# Mutating a minibinder against a bacterial SRPBCC family protein

The target was a bacterial protein of the SRPBCC family. Its site combined a partly hydrophobic helix, the face of a β-sheet and neighboring loops rich in phenylalanine.

Target sequence: MIRMVKFEISEHINRPVAEVFKYIADPTKLPEWNTIVEEATPSETPVKVGTRVKQRARFLGRKIESTAEVTEHEPDKRFTTKTDRPFPLTISNAFEAEGSGTKLVVMMEGEPGGFFKVGEPILARIAKKQMQAQLDTAKELLEAQVPAER

The binder was an 86-residue minibinder with three helices and a short C-terminal tail.

Starting sequence: DEDFDEVDYDSFSPADRAAFKKVLRKIEKILDKAEKQGKPLTEEDFRKIEEAVEKHAKKAGGNSPKFYEALLYFLQFLFHFFNFAQ

A model of the two together, with the target as the first chain:
């Protein structure tokens, strides 16, 4: 029996940490790099610990809605969200300067229960692959932008 | 809506559990191909998974509403888990 799904992925993004953080930690930008998300709306701006983010997506004709809570928000360093449905899931983003760019480390921790435990190894493989693809897209978009004047 | 965390997998018939394992094997083959190609799963891949769920739920013959509903929830949570993690 697996008690927790935990994996991490990393990405080097050739942009300053502040630019990467501003983009990744802005819920309204999620539809740009996760193409099935139609809208992500924070309960307040600026985003802070306790902010709830309502997301809406449509996939294979199915309407999908969820709400996550921001549990860490440290500018240019950390951004973490937590959801409880369909099961407890925490996504942590850690940002660190790496040369003139950014090392972004994303960690996913989940406690799938009940029926989902039977398929957990497959769930973890899918999650890692899809999350990496999302980060690759965010990297491409960030690196294509005109750098802000320093 | 039923609390899916309270569904006891072992309470399903051997035929229903075998059907679920066939769905898992279909998903694994799709994953193996995508990993070999270095590409993410596509909407078409997820559509094939949805089709496998529907196919094997019908063939199980012991179509309890709970088992069919559990398979649909598994599919819905697959979509939710991988598209809302942020």
């Amino acid at each position: 029996m697996i008690r927790m799904v935990k994996f991490e992925i990393s990405e080097h993004i050739n942009r300053p940490v502040a630019e990467v953080f501003k983009y990744i930690a802005d819920p309204t930008k999620l539809p740009e790099w996760n193409t099935i998300v139609e809208e992500a709306t924070p309960s307040e701006t600026p985003v802070k610990v306790g902010t709830r983010v309502k997301q809406r997506a449509r996939f294979l004709g199915r309407k999908i809605e969820s709400t996550a809570e921001v549990t860490e928000h440290e500018p240019d360093k950390r951004f973490t969200t937590k959801t409880d449905r369909p099961f407890p899931l925490t996504i942590s983003n850690a940002f660190e300067a790496e040369g003139s760019g950014t090392k972004l480390v994303v960690m996913m921790e989940g406690e799938p229960g009940g029926f989902f435990k039977v398929g957990e190894p497959i769930l973890a493989r899918i999650a890692k692959k899809q999350m990496q693809a999302q980060l690759d897209t965010a990297k491409e978009l960030l690196e294509a932008q005109v750098p802000a004047e320093r | 809506d039923e609390d899916f965390d309270e569904v006891d997998y072992d309470s399903f018939s051997p035929a229903d559990r075998a059907a679920f394992k066939k769905v898992l094997r279909k998903i694994e083959k799709i994953l193996d191909k995508a990993e070999k190609q270095g590409k993410p799963l596509t909407e078409e891949d997820f559509r094939k998974i949805e089709e496998a769920v529907e196919k094997h739920a019908k063939k199980a013959g012991g179509n309890s509403p709970k088992f069919y509903e559990a398979l649909l929830y598994f599919l819905q949570f697959l979509f939710h888990f991988f598209n809302f993690a942020q």

All structures and binding outcomes described here were computed by a predictive model, not measured. Each round mutated the parent sequence, meaning the best design up to that point.

## Charged positions on helices 1 and 2

In round 1, D32W/R47Y was predicted to diminish binding. On helix 1, W32 gave up the aspartate's salt bridge to target R125 and only grazed that residue. On helix 2, Y47 lay against target L60 as the arginine had. The lost charge pair was a plausible cause, though the mutations were not separated. The parent sequence stayed.

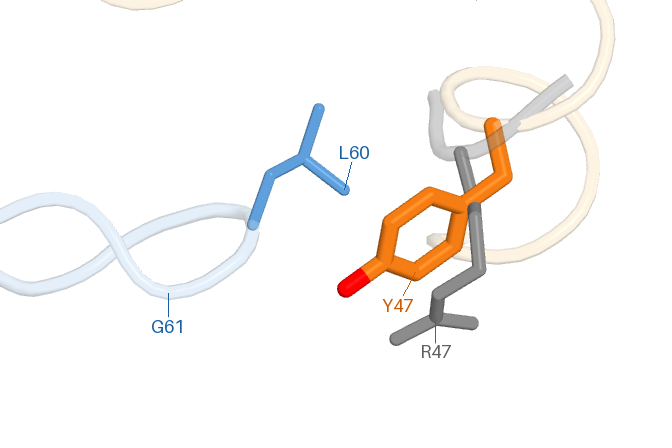
Binder R47Y beside target L60 and G61, with the old side chain gray, the new one orange and target residues blue. Only one of the repeated predictions is pictured each time, with dashes for its possible hydrogen bonds; some don't hold up in repeat predictions, and the text doesn't count them.

## Helix 3, the tail and the loop after helix 1

Round 2, Y73F/F81Y, left predicted binding about the same and was not kept. On helix 3, F73 settled against target P86 and F116, whereas Y81 retained target L89 but lost F87, M108 and A127. Removing a hydroxyl from one nonpolar patch may have offset adding one to another.

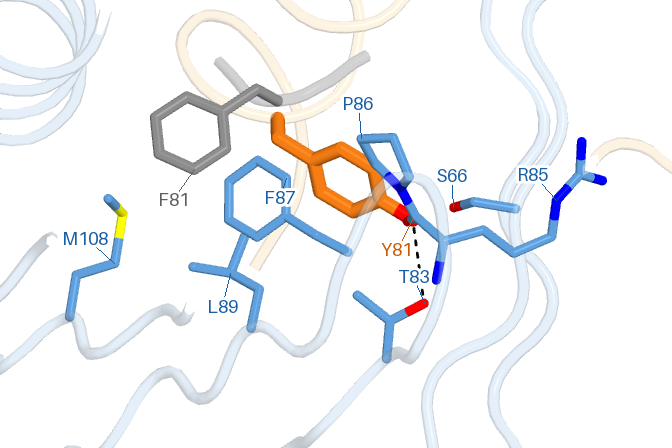
Binder F81Y among target residues including F87, L89 and M108.

F77I/A85P, in round 3, was predicted to stabilize the complex and was carried forward. The branched I77 preserved contacts with target P86 and F116 and added F87. In the tail, P85 only brushed target I91, where alanine had packed. Isoleucine may have fitted the target loops better, or proline may have usefully restricted the tail.

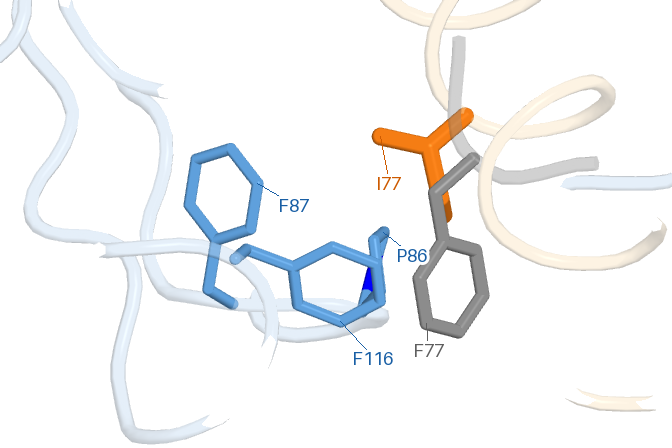
Binder F77I with target P86, F87 and F116.

Round 4 introduced L41G/F74Y, which was predicted to destabilize the complex severely and was discarded. Binder L41, in the loop after helix 1, had rested on target I126 and Q130, while binder F74 had met target F116 and L123. The mutant could not be placed reliably, so its contacts offered no explanation. A looser loop or a buried hydroxyl could each have contributed.

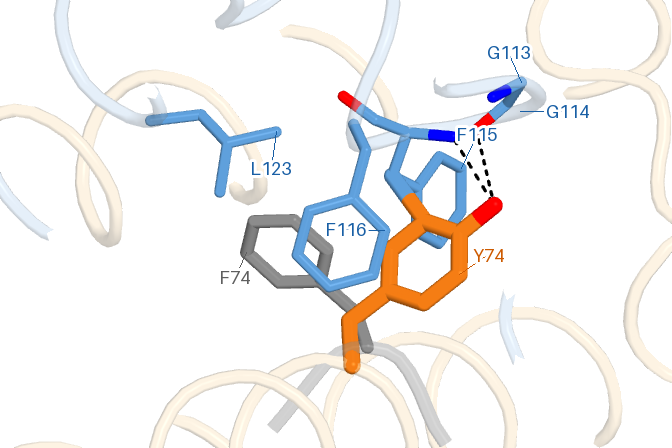
Binder F74Y with target F115, F116 and L123.

With L41A/F82Y in round 5, binding was predicted to diminish sharply, and the parent sequence stood. Binder A41 held no lasting contact, losing the leucine's packing and backbone hydrogen bond to target Q130. Nearby, binder E35 and K39 let go of target K129. On helix 3, Y82 lay against target I126, its backbone hydrogen bond moving from Q134 to Q130. Together, rounds 4 and 5 suggested that the loop needed leucine's bulk, although neither isolated it.

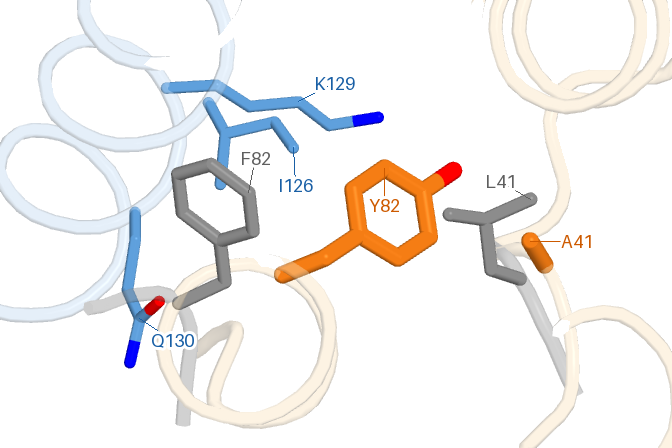
Binder L41A/F82Y with target I126, K129 and Q130, the old binder overlaid on the new pose.

Round 6 tested H80F/F84L, a pair predicted to boost binding. Both old residues had only skimmed the target. Now F80, on helix 3, packed against target P86, F87 and L89, and the tail's L84 reached target F7, L89 and A127. Fuller hydrophobic burial probably outweighed a lost salt bridge between binder E28 and target R125. Both mutations joined the parent sequence.

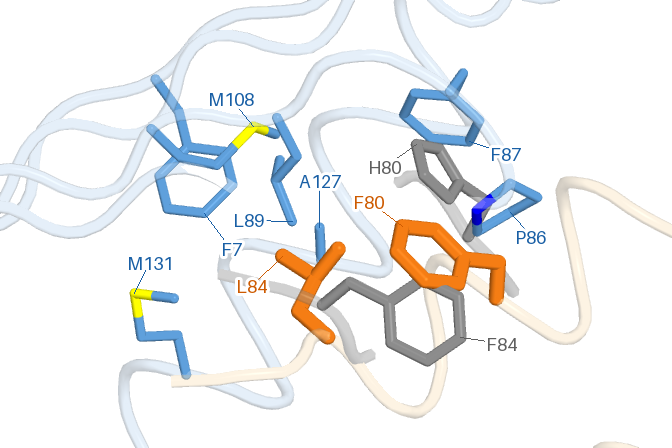
Binder H80F/F84L with target F7, P86, F87, L89 and A127, the old binder overlaid on the new pose.

## The terminal loops and the helical faces

The round 7 mutations, D8P/E35D/N83A, made little difference to predicted stability and were dropped. Binder position 8 had no stable target contact either way. On helix 1, D35 kept the salt bridge to target R125 and added one to K129. In the tail, A83 lost packing with target I36 and F59 but gained a backbone hydrogen bond to Q55, so gains and losses may have balanced.

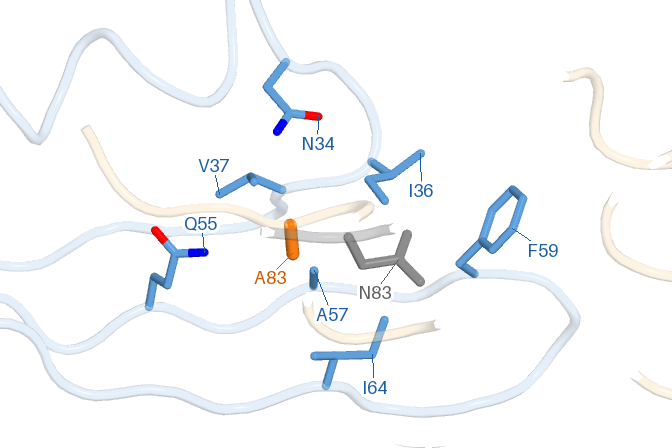
Binder N83A with target I36, Q55, F59 and I64.

In round 8, D5N/E43R was predicted to destabilize the complex and was set aside. In the N-terminal loop, N5 gained hydrogen bonds to target G113 and G114. On helix 2, R43 kept target F59 but lost the glutamate's packing and hydrogen bond with target L60. That loss, or a positive charge brought toward target R62, may have been responsible.

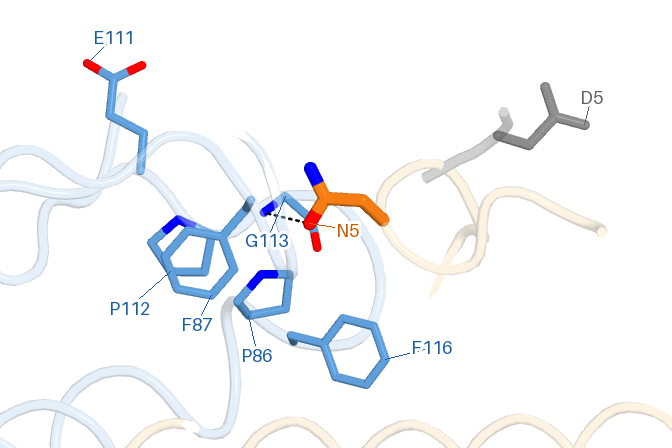
Binder D5N with target F87, P112 and G113, the old binder overlaid on the new pose.

F4L/F46K followed in round 9 and was predicted to diminish binding greatly. Binder position 4 was peripheral before and after. Binder F46, however, had covered target F59 and L60, and K46 left both, merely grazing target Q130. Putting a charge on this hydrophobic face of helix 2 was the likelier cause. Neither mutation was retained.

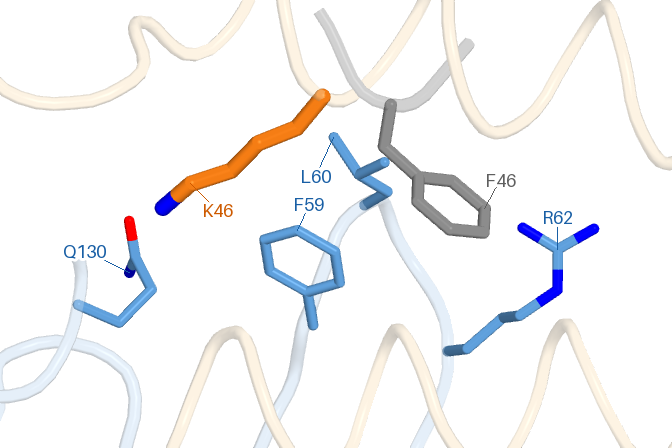
Binder F46K with target F59, L60, R62 and Q130.

Round 10 paired L71F/Q86Y, which was predicted to destabilize the complex, leaving the parent sequence in place. On helix 3, F71 gained target F115. The terminal Y86 exchanged target L30 and a hydrogen bond to Q134 for contacts including A25, P27, V53 and F79. The binder also shifted, separating its I27 from target I126. Accommodating the larger rings may have cost fit elsewhere.

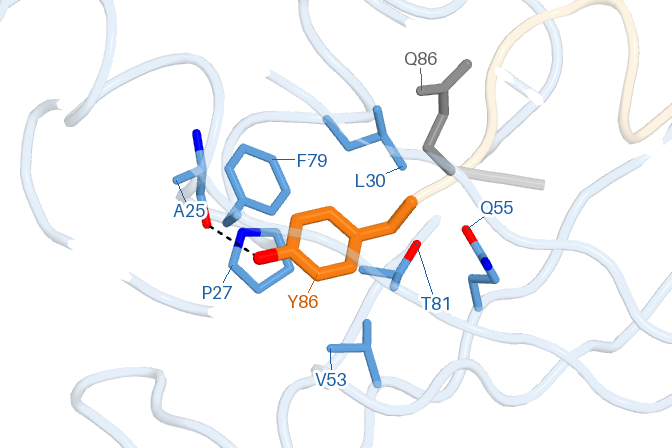
Binder Q86Y with target A25, P27, V53, F79 and T81.

## The end of helix 3 and the terminal residue

In round 11, Y9F/F81L/F82L was predicted to boost binding and became the parent sequence. In the N-terminal loop, F9 added target F115 to its V118 contact. Binder L81 kept target L123 and A127 while releasing V5, F87 and M108. Binder L82 stayed on target F59, traded I126 for packing on Q130 and made a backbone hydrogen bond to N34. Binder F46 now reached target I126 and Q130, and binder E28 regained its salt bridge. The smaller leucines may have let the binder seat better, though F9 could also have helped.

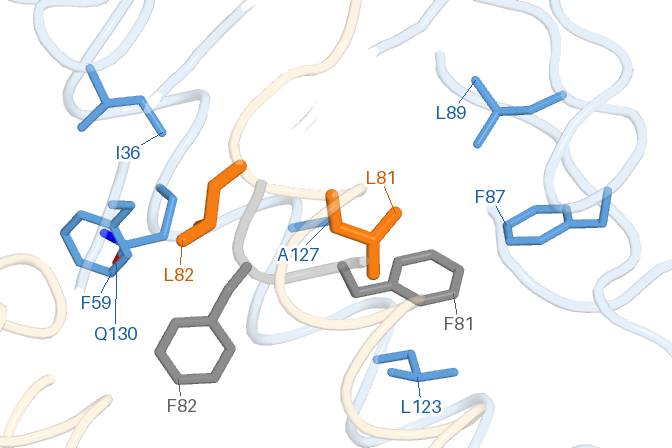
Binder F81L/F82L with target F59, L123, A127 and Q130.

For L82F/Q86H, in round 12, the prediction was diminished binding, and the pair was dropped. The restored F82 kept only target F59, while H86 retained target W33 and a hydrogen bond to N93 and added M131. Binder F46 and L78 both lost target I126, suggesting that the larger ring at 82 disturbed nearby packing.

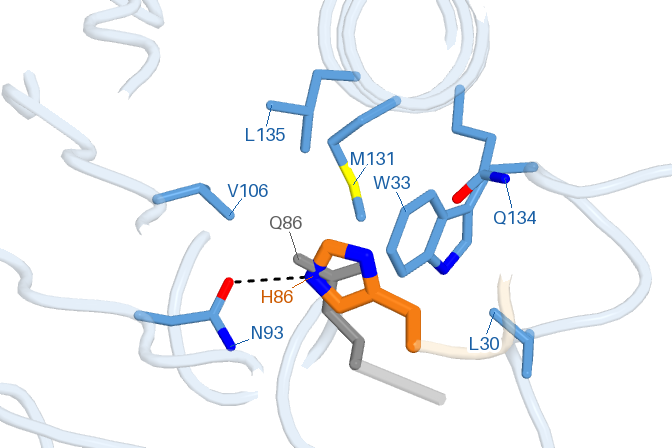
Binder Q86H with target W33, N93 and M131.

Round 13 combined D5N/E50I/Q86H and was predicted to leave binding essentially unchanged, so it was not adopted. On helix 2, I50 forfeited the salt bridge to target R62. In possible compensation, binder N5 hydrogen-bonded to target P86 and G114, and binder H86 added target T81, I91 and M131. Histidine's apparent tolerance here pointed toward L82F as the liability in round 12, without proving it.

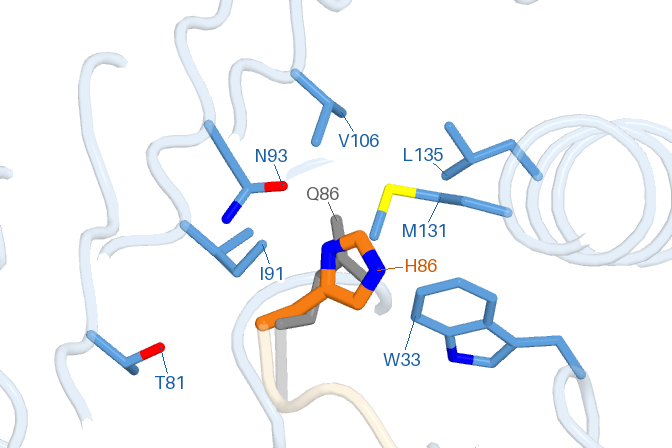
Binder Q86H with target W33, T81, I91, N93 and M131.

## Around the target's F115 and F116 loop

V7A/L24M/Y73F, in round 14, was predicted neither to stabilize nor to destabilize the complex appreciably. Binder A7 lost target F115, and M24 on helix 1 only brushed target G119 and I122, where leucine had packed. Binder F73 still lay on target P86 and F116 but lacked the hydroxyl to bond with the P86 backbone. These losses did not explain the neutral result. The parent sequence stayed.

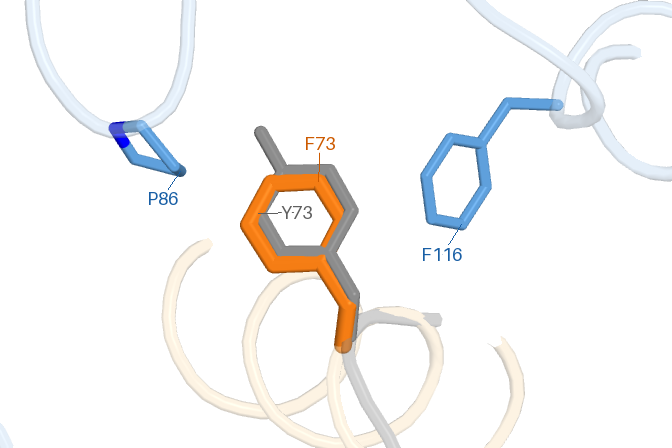
Binder Y73F with target P86 and F116.

After F4L/D5N in round 15, predicted binding held level, and neither mutation was kept. Binder L4 lightly touched target F115 and F116, and N5 gained hydrogen bonds to target G113 and G114. Such bonds at an exposed edge may simply replace bonds to water. The result also made E43R the more probable source of the decline in round 8.

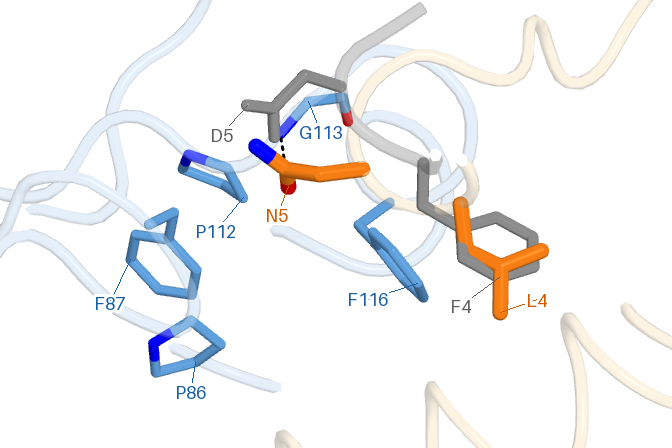
Binder F4L/D5N with target P86, F87, G113 and F116.

Round 16 brought D32G/Y73D/L75F, which was predicted to destabilize the complex strongly and was rejected. Binder G32 lost the salt bridge to target R125, binder D73 kept target F116 but lost P86, and binder F75 loosened the leucine's contact with target R62. Glycine within a helix and a carboxylate beside nonpolar residues were both plausible penalties.

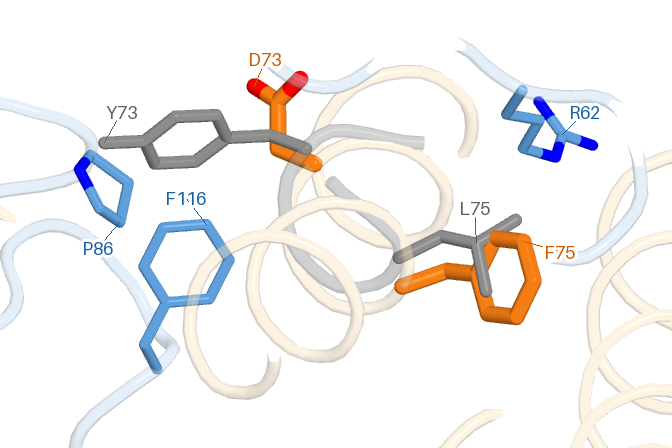
Binder Y73D/L75F with target R62, P86 and F116.

## The interface as a whole

The best design came from round 11. It carried Y9F/F77I/H80F/F81L/F82L/F84L/A85P and was predicted to bind far better than the starting design, with a confidently modelled interface.

Final sequence: DEDFDEVDFDSFSPADRAAFKKVLRKIEKILDKAEKQGKPLTEEDFRKIEEAVEKHAKKAGGNSPKFYEALLYFLQILFFLLNLPQ

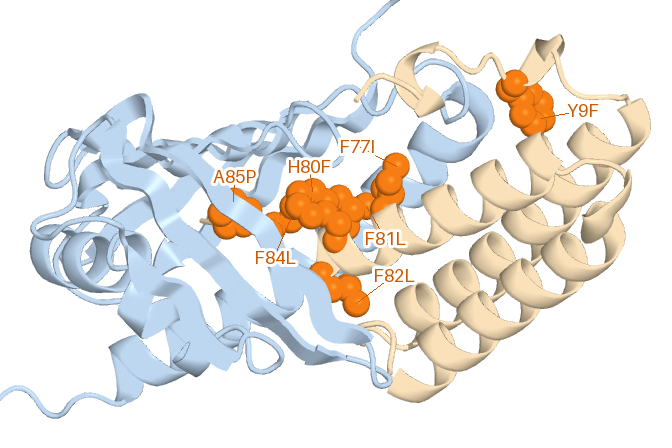
The whole final complex, with the target pale blue, the binder pale orange and side chains that differ from the start as orange spheres.

The predictions favored a hydrophobic helix 3 and tail in which fit seemed to matter more than size. Binder I77 and F80 met the target loop around P86, L81 faced target L123 and A127, and L82 lay on target F59. Binder L84 and P85 rested on the target's sheet, with Q86 hydrogen-bonding to target N93. Because mutations came in groups, these individual preferences remained inferences.

Around that core, the models favored aromatic binder residues at 9 and 73 against target F115 and F116 respectively, leucine at 41, and phenylalanine at 46 against target F59. They also supported keeping acidic residues on helix 1 opposite target R125, and glutamate at 43 beside target L60. They argued against shrinking binder residue 41, placing charge at 46 or 73, reversing the charge at 43, removing the acid at 32, or using an aromatic ring at 82 or tyrosine at 74 or 86. Extra hydrogen bonds from the N-terminal loop brought no clear predicted benefit.